# Mutating a nanobody against an integron-associated effector binding protein

The target is an integron-associated effector binding protein domain-containing protein from Secundilactobacillus paracollinoides, possibly just one domain of it.

Target sequence: MFEKEFLTMTPYKIETRDAFTVYAIGTQLSLGNHDFSAIFKEKRTFEKQLKDDGIQAKLDAGATSDLHYAINESYHHKMMYYLGVDADHALTGDEAGRLIEFPAGPYLVVPHAAADVDTLRNELSGTTFGDIIGRLEGYAYVGGPNAVAETGTNDQGLVTGEMLVPLVEQ

Starting nanobody: QVQLVESGGGLVQPGRSLRLSCAASGYVLAFLFVAWYRQAPGKQRELVASISDDGGTDYADSVKGRFTISRDNGKNTVYLQMNSLKPEDTAVYYCNVVLQNYWGQGTQVTVSS

Predicted starting complex, target first:
């Protein structure tokens, strides 16, 4: 496990993780004339639709943990967003469903707490990809699924979670 | 703390070419979804071209056949080759890894006689 000293501004660590699998439902993000606030609205609308259609309940019922994952990935020439749970098999029959494998190896892990899950996801994505990842020495992000795992609520009532980014050694 | 740096813009006459560059640290752009956007005065920012994790490319209709997005594995740089430039291509051009929640300064392209 590796931790950089000058990250006193935003704590992170690099941890070796075993491979794990998330069953998730995906949607393609619209990247045309939109800014990131429009992309954020698309993500919220997608999450609401999964809840309203009863799909999130099916995911929760079959999950092997209480973790909820929000996943970004460039996949088959599209910028994709997925919402999912720990599982080793499909939990729904949706065409948009996918078993996503997170590889074994080093991960950038960024813990955070925020007032709500949307703020948690936005701040983790911005801090991780807008600041921390450019400072890594000896590691790089080469693509693949990256996730915010929602982990619970702390004693201050804040939603907790962590960003998980698979890395390669350079 | 500059993650992506755009360069290569300038003032050119219609019909000429420019090559824009997007360089990064901490990312290996060769395997990421990288996109060029542009913003003309008084307009919203629009997607111009993208290159996906496996090298697939896509283009806005207004630039298809004239612009080519590419990357150089050895230099960790993504390029936008802009041929047959028109006054309508005048804009500030930005590169972005779509997961990044910030815009850089961009590079100005001005096509004018």
């Amino acid at each position: 496990m590796f931790e950089k000293e000058f990250l006193t501004m935003t704590p992170y660590k690099i941890e070796t993780r075993d491979a794990f699998t998330v069953y998730a439902i995906g949607t393609q993000l619209s990247l045309g004339n939109h800014d990131f606030s429009a992309i954020f609205k698309e993500k919220r609308t997608f999450e609401k639709q999964l809840k309203d259609d009863g799909i999130q309940a099916k995911l929760d019922a079959g999950a092997t943990s209480d973790l909820h994952y929000a996943i970004n990935e460039s996949y088959h020439h599209k910028m994709m967003y997925y919402l999912g749970v720990d599982a080793d098999h499909a939990l729904t029959g949706d065409e948009a469903g996918r078993l996503i494998e997170f590889p074994a190896g080093p991960y950038l892990v960024v813990p955070h707490a925020a007032a709500d899950v949307d703020t948690l996801r936005n701040e983790l994505s911005g801090t991780t990809f807008g600041d921390i990842i450019g400072r890594l020495e000896g590691y790089a992000y080469v693509g693949g699924p990256n996730a915010v795992a929602e982990t619970g609520t702390n004693d201050q009532g804040l939603v907790t979670g962590e960003m998980l980014v698979p890395l390669v050694e350079q | 703390q500059v993650q992506l740096v755009e360069s290569g813009g300038g003032l050119v006459q219609p019909g000429r070419s420019l090559r824009l560059s997007c360089a990064a640290s901490g990312y290996v752009l060769a395997f990421l979804f990288v996109a060029w956007y542009r913003q003309a005065p008084g307009k919203q920012r629009e997607l111009v071209a993208s290159i996906s994790d496996d090298g697939g490319t896509d283009y806005a209709d207004s630039v298809k056949g004239r612009f080519t997005i590419s990357r150089d594995n050895g230099k960790n740089t993504v390029y936008l080759q802009m041929n047959s430039l028109k006054p309508e291509d005048t804009a500030v051009y930005y590169c972005n890894v779509v997961l990044q929640n910030y815009w850089g300064q961009g590079t100005q392209v001005t096509v004018s006689s």

The site combines helical target residues (F36, F129, I133), strand residues (S74, M79) and loop residues (L31, H77, Y141, V142). Initially, the binder's CDR1 reaches F129 and Y141, CDR2 meets S74 and H77, and CDR3 lies against M79.

All structures and binding outcomes here are computed, not measured. Numbering is sequential along each chain, with no antibody scheme. Each variant is made from the best design so far, the template, and compared with it.

## Y27I

Would Y27I be preferred over the template for engaging the target?

Prediction: No, the template binds better. Binder Y27, in CDR1, rests against target F129 and I133 and hydrogen-bonds to the F129 backbone. Isoleucine has neither ring nor hydroxyl, which may explain the loss, though the variant cannot be placed reliably.

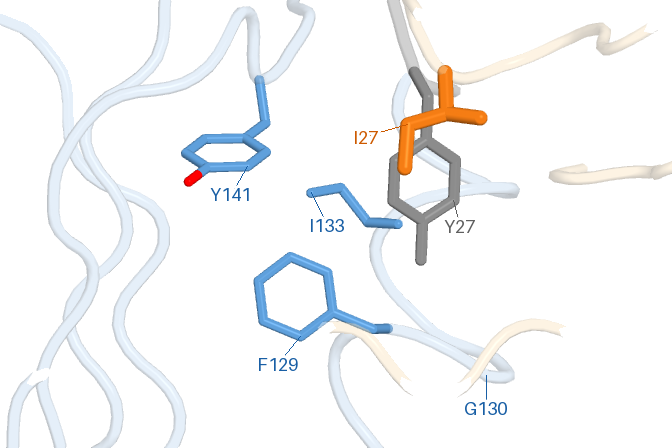
Y27I beside target F129 and I133, with the old side chain gray, the new one orange and target residues blue. Only one of the repeated predictions is pictured each time, with dashes for its possible hydrogen bonds; the discussion ignores those that don't recur across predictions.

## V28A

Does V28A leave the binder's affinity intact?

Prediction: Yes, it is about the same. In CDR1, alanine keeps valine's backbone hydrogen bond to target Y141 and its contact with V142, suggesting that the main chain matters most here. Binder D53 loses its bond to target S74, and the template stays.

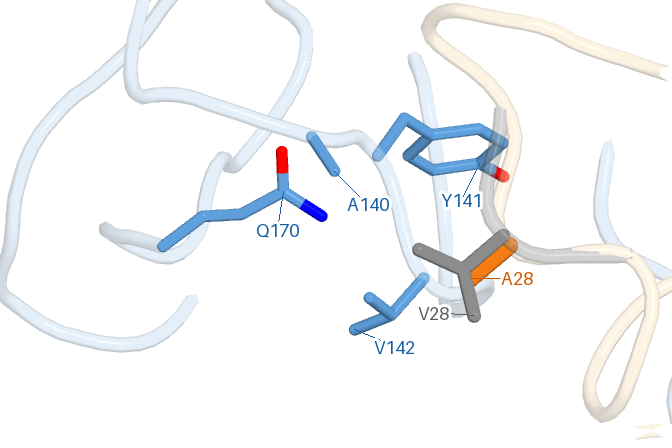
V28A with target Y141 and V142.

## Y27L/D54Q/G56D

How does Y27L/D54Q/G56D bind compared with the template?

Prediction: More weakly. The mutations remove the CDR1 tyrosine, replace the CDR2 aspartate that hydrogen-bonds to target H77, and add a charge nearby. No dependable pose emerges, and their effects cannot be separated.

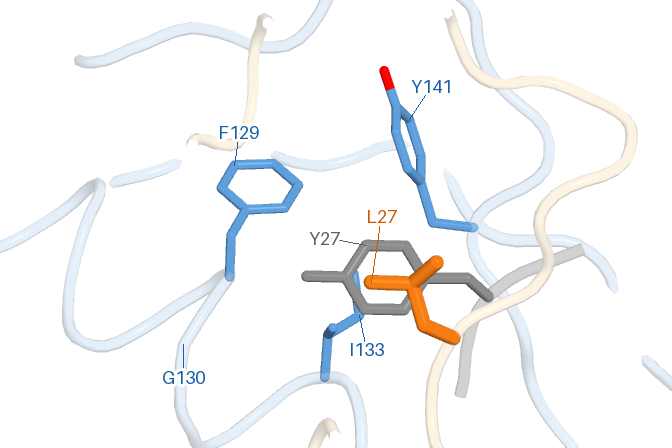
Y27L, laid onto the template's pose, near target F129 and I133.

## L32Y

For binding, should we keep or toss L32Y?

Prediction: Toss it; binding worsens. Binder L32, in CDR1, leans on target Y141. A larger, more polar ring may fit poorly there, but the variant's placement is too uncertain to tell.

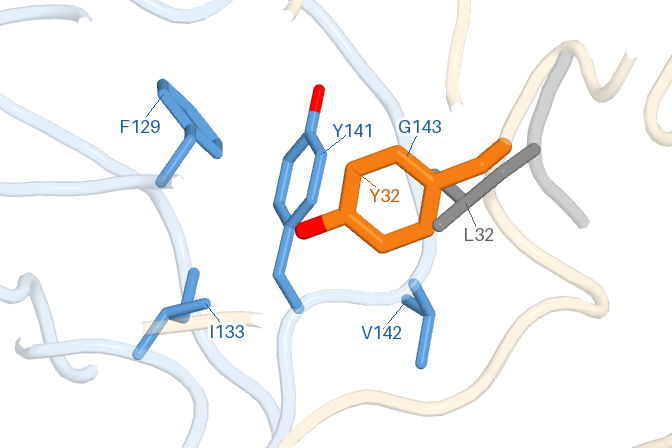
L32Y, laid onto the template's pose, near target Y141 and V142.

## Y27W

Would Y27W be preferred over the template?

Prediction: No, the template binds better. Tryptophan is aromatic but bulkier, and lacks the hydroxyl that could bond to the target's F129 backbone. The pose is again unreliable, though the result suggests that a ring alone is insufficient.

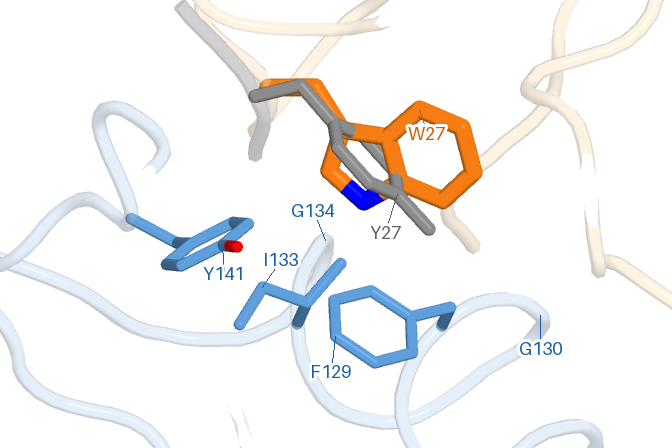
Y27W with target F129, I133 and Y141.

## L99F/N101G

Does L99F/N101G leave affinity intact?

Prediction: Affinity actually increases. In CDR3, F99 keeps leucine's contacts with target N72, M79 and F129 and adds Y141. Binder G101, like the asparagine before it, only grazes the target. Either mutation could be responsible, and both enter the template.

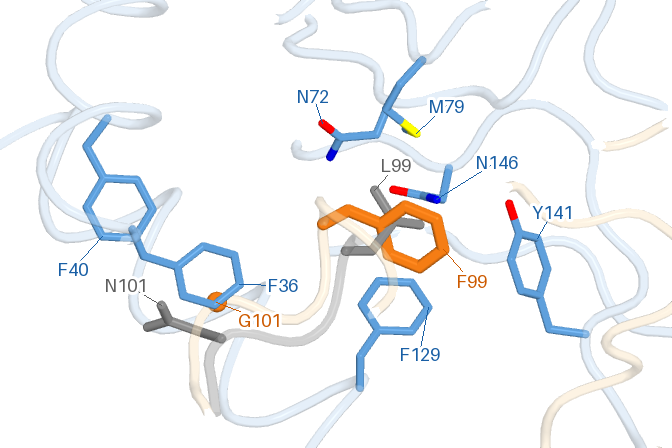
L99F/N101G with target F36, M79, F129 and Y141.

## D53E/G56F/V98N

How does D53E/G56F/V98N bind compared with the template?

Prediction: Far more tightly. In CDR2, aspartate touched target S74 and bonded to the H77 backbone. The longer E53 hydrogen-bonds to S74 and the H76 and H77 backbones, and also touches Y75. Binder F56 lays a ring against target H77, where glycine had no lasting contact.

In CDR3, N98 gives up valine's contact with target L31, keeps M79 and adds a hydrogen bond to Y141. Each mutation plausibly helps, and all three are carried forward.

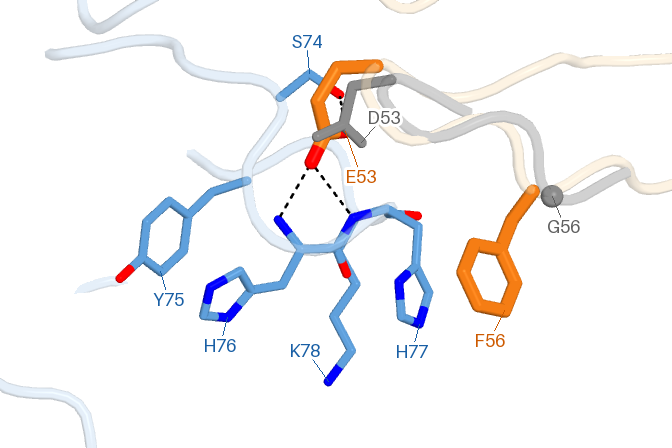
D53E and G56F with target S74, Y75, H76 and H77.

## S52T

Should we keep or toss S52T?

Prediction: Toss it; binding worsens. Both serine and threonine contact target H77 from CDR2, so local contacts offer no explanation. Farther away, framework Q3 and Y37 lose hydrogen bonds to the backbones of target G130 and L31, respectively.

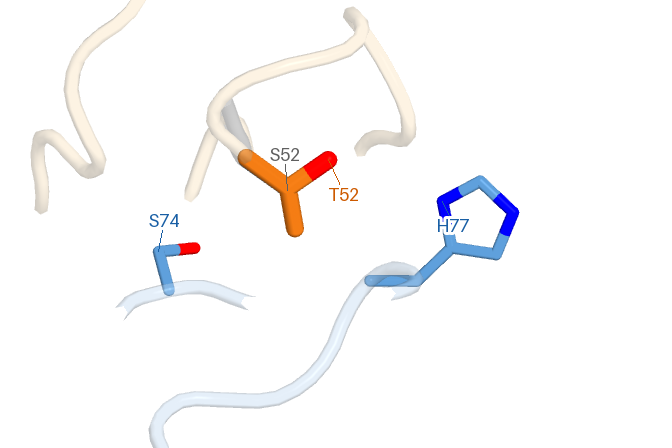
S52T with target S74 and H77.

## G26S/Y27W/Q100L

Would G26S/Y27W/Q100L be preferred over the template?

Prediction: No, the template binds far better. Binder S26 trades glycine's backbone bond with target Y141 for one to I133. Binder W27 loses the bond to target F129 and the contact with Y141. In CDR3, L100 still touches target F129, but lacks glutamine's amide and its bond to N146. Any of these losses may contribute.

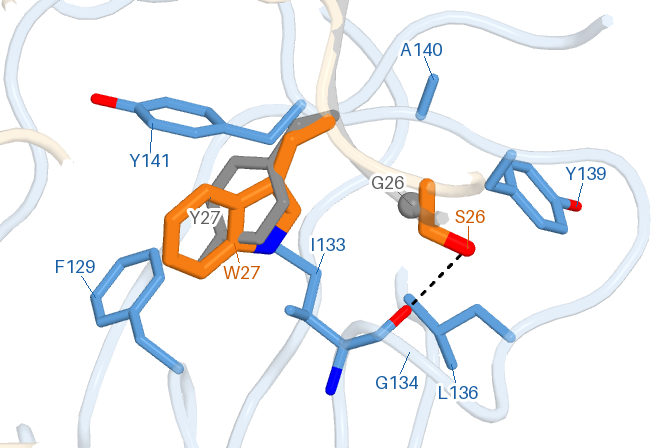
G26S and Y27W with target F129, I133, G134 and Y141.

## L32R/D54G

Does L32R/D54G leave affinity intact?

Prediction: No, it drops sharply, and the binder adopts a different pose. Charged R32 leaves target Y141 and V142, where leucine sat, and merely brushes F36. Position 54 abandons target H77 for backbone bonds to N72, S125 and N146, which apparently fail to compensate.

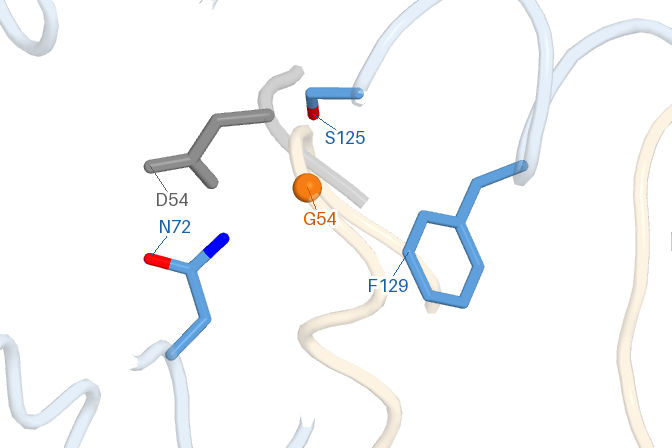
D54G near target N72, S125 and F129, with the old binder laid onto the new pose.

## L32M

How does L32M bind compared with the template?

Prediction: More weakly. Methionine keeps the contacts with target Y141 and V142 and adds G143, but binder N98 and Q100 lose their bonds to target Y141 and N146. Leucine's compact, branched shape may seat the loops better.

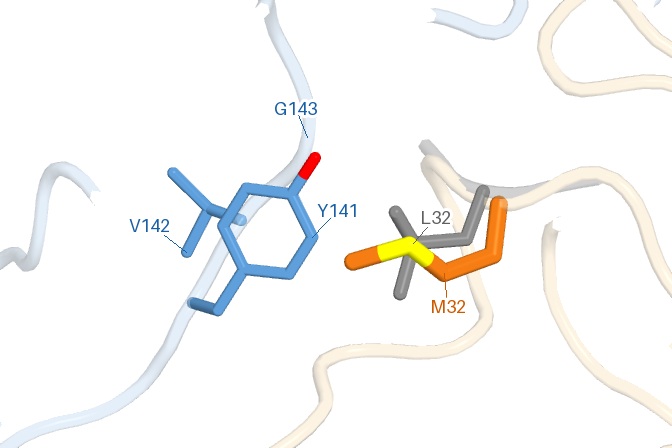
L32M with target Y141, V142 and G143.

## Y27F/F33V/G101L

Should we keep or toss Y27F/F33V/G101L?

Prediction: Toss it; binding worsens greatly. Binder F27 preserves the ring contacts but has no hydroxyl for the target's F129 backbone. The smaller V33, also in CDR1, loses target L31 and M79. New contacts from binder L101 to target F36 and F40 do not rescue the combination.

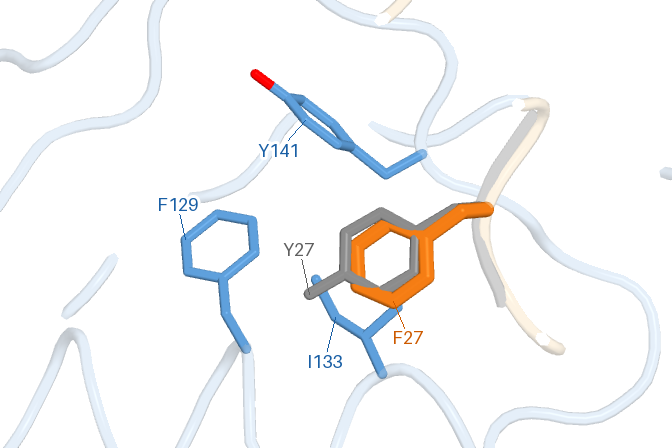
Y27F with target F129, I133 and Y141.

## E53D/F56S

Would E53D/F56S be preferred over the template?

Prediction: No, the template binds better. The shorter D53 bonds only to target H77, losing S74, Y75 and H76, while S56 loses the ring's contact with H77. Binder N98 is still present, so CDR2 probably supplies part of the earlier gain.

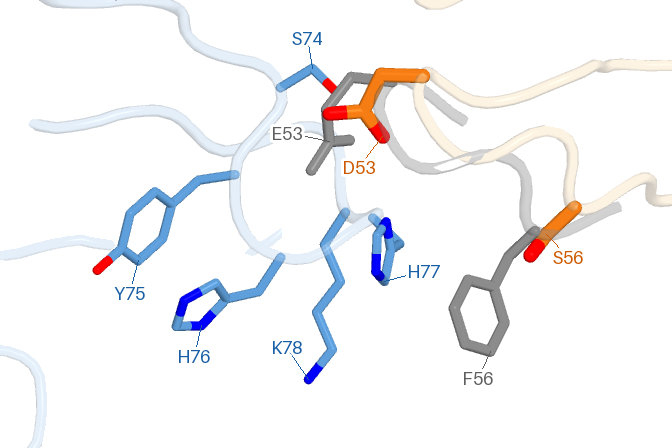
E53D/F56S with target S74, Y75, H76 and H77.

## V28I/D54E/G101Y

Does V28I/D54E/G101Y leave affinity intact?

Prediction: No, it falls steeply. Binder I28 adds target A140, and Y101 reaches target F36, I39, F40 and M79 and bonds to K43. However, E54 loses aspartate's bond to target H77, and binder F33 leaves target L31 and M79. The new contacts may come at the expense of more useful ones.

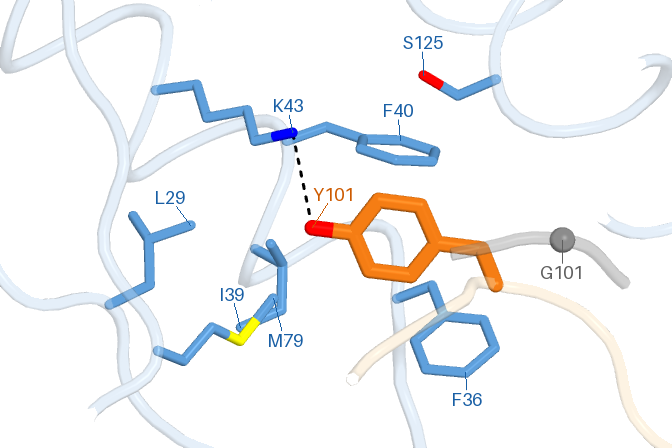
G101Y with target F36, I39, F40, K43 and M79.

## Y27I/Q100I

How does Y27I/Q100I bind compared with the template?

Prediction: Far more weakly. Binder I27 still touches target F129, but loses the hydrogen bond along with I133 and Y141. Binder I100 makes no persistent contact, where glutamine engaged target N72, F129 and N146. Both positions seem to benefit from a polar tip.

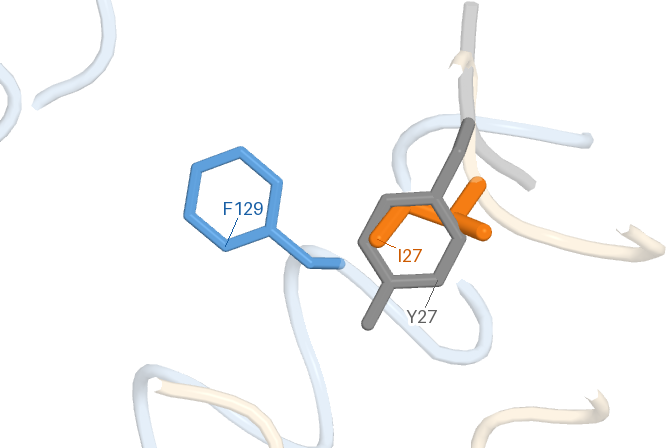
Y27I near target F129, with the old binder laid onto the new pose.

## F99L

Should we keep or toss F99L?

Prediction: Keep it; binding improves, and this becomes the template. Leucine retains the contacts with target L29, L31 and M79, giving up I39. The smaller side chain may fit this hydrophobic patch more comfortably. The reversal hints that N101G drove the earlier L99F/N101G gain, although the surroundings have since changed.

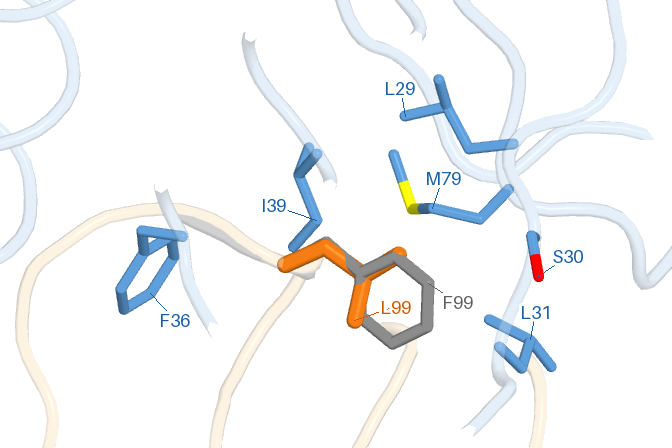
F99L with target L29, L31, I39 and M79.

## D54Q/N98W/G101M

Would D54Q/N98W/G101M be preferred over the template?

Prediction: No, the template binds far better. Binder Q54 loses the bond to target H77, and W98 gains target L29 but loses the bond to Y141. Binder M101 touches target F40 and G126, without the backbone bond that glycine now makes to S125. Added bulk seems a poor exchange for these bonds.

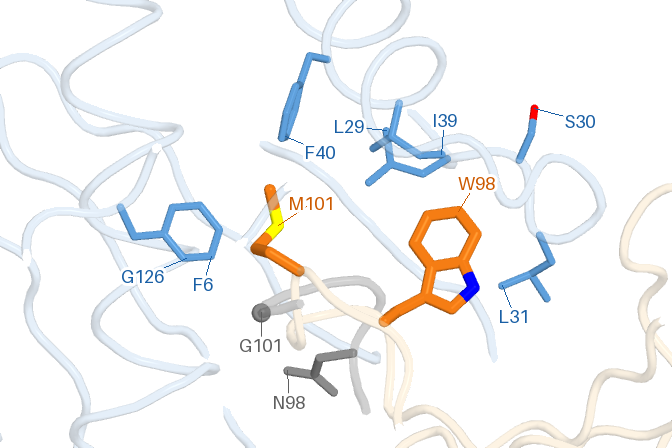
N98W and G101M with target L29, F40 and G126.

## V28I/N98G

Does V28I/N98G leave affinity intact?

Prediction: No, it drops. Binder I28 keeps valine's contacts and adds target A140, whereas G98 loses the bond to target Y141 and scarcely reaches M79. The missing asparagine is the likelier cause, though neither mutation is tested alone.

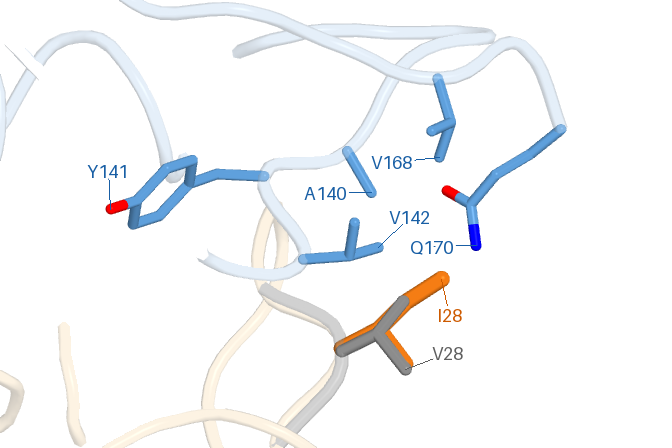
V28I with target A140, Y141 and V142.

## What the target wants

The best design carries D53E/G56F/V98N/N101G, with L99 restored. It is predicted to bind far better than the start, through a confidently modelled interface.

Final nanobody: QVQLVESGGGLVQPGRSLRLSCAASGYVLAFLFVAWYRQAPGKQRELVASISEDGFTDYADSVKGRFTISRDNGKNTVYLQMNSLKPEDTAVYYCNVNLQGYWGQGTQVTVSS

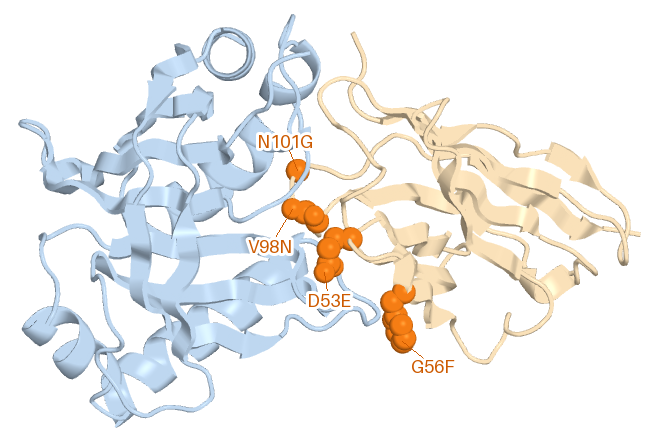
The final complex, with the target pale blue, the binder pale orange and side chains that differ from the start as orange spheres.

In CDR1, the predictions favor Y27, with a ring for target F129, I133 and Y141 and a hydroxyl for the F129 backbone. They also favor leucine at binder position 32, against target Y141 and V142. Binder G26 and V28 bond to Y141 through their backbones, and position 28 tolerates alanine. Binder F33 covers target L31 and M79.

In CDR2, they favor a small S52, a long acidic E53, a shorter acidic D54 and an aromatic F56, all gathered around target S74 to H77. In CDR3, they favor amides at 98 and 100 to bond with target Y141 and N146, leucine at 99 for the hydrophobic patch, and glycine at 101.

The predictions argue against replacing binder Y27 or L32, or adding a methyl branch at 52. With less certainty, since these mutations come in groups, they also discourage bulk at 101 and trading hydrogen bonds for extra hydrophobic contact.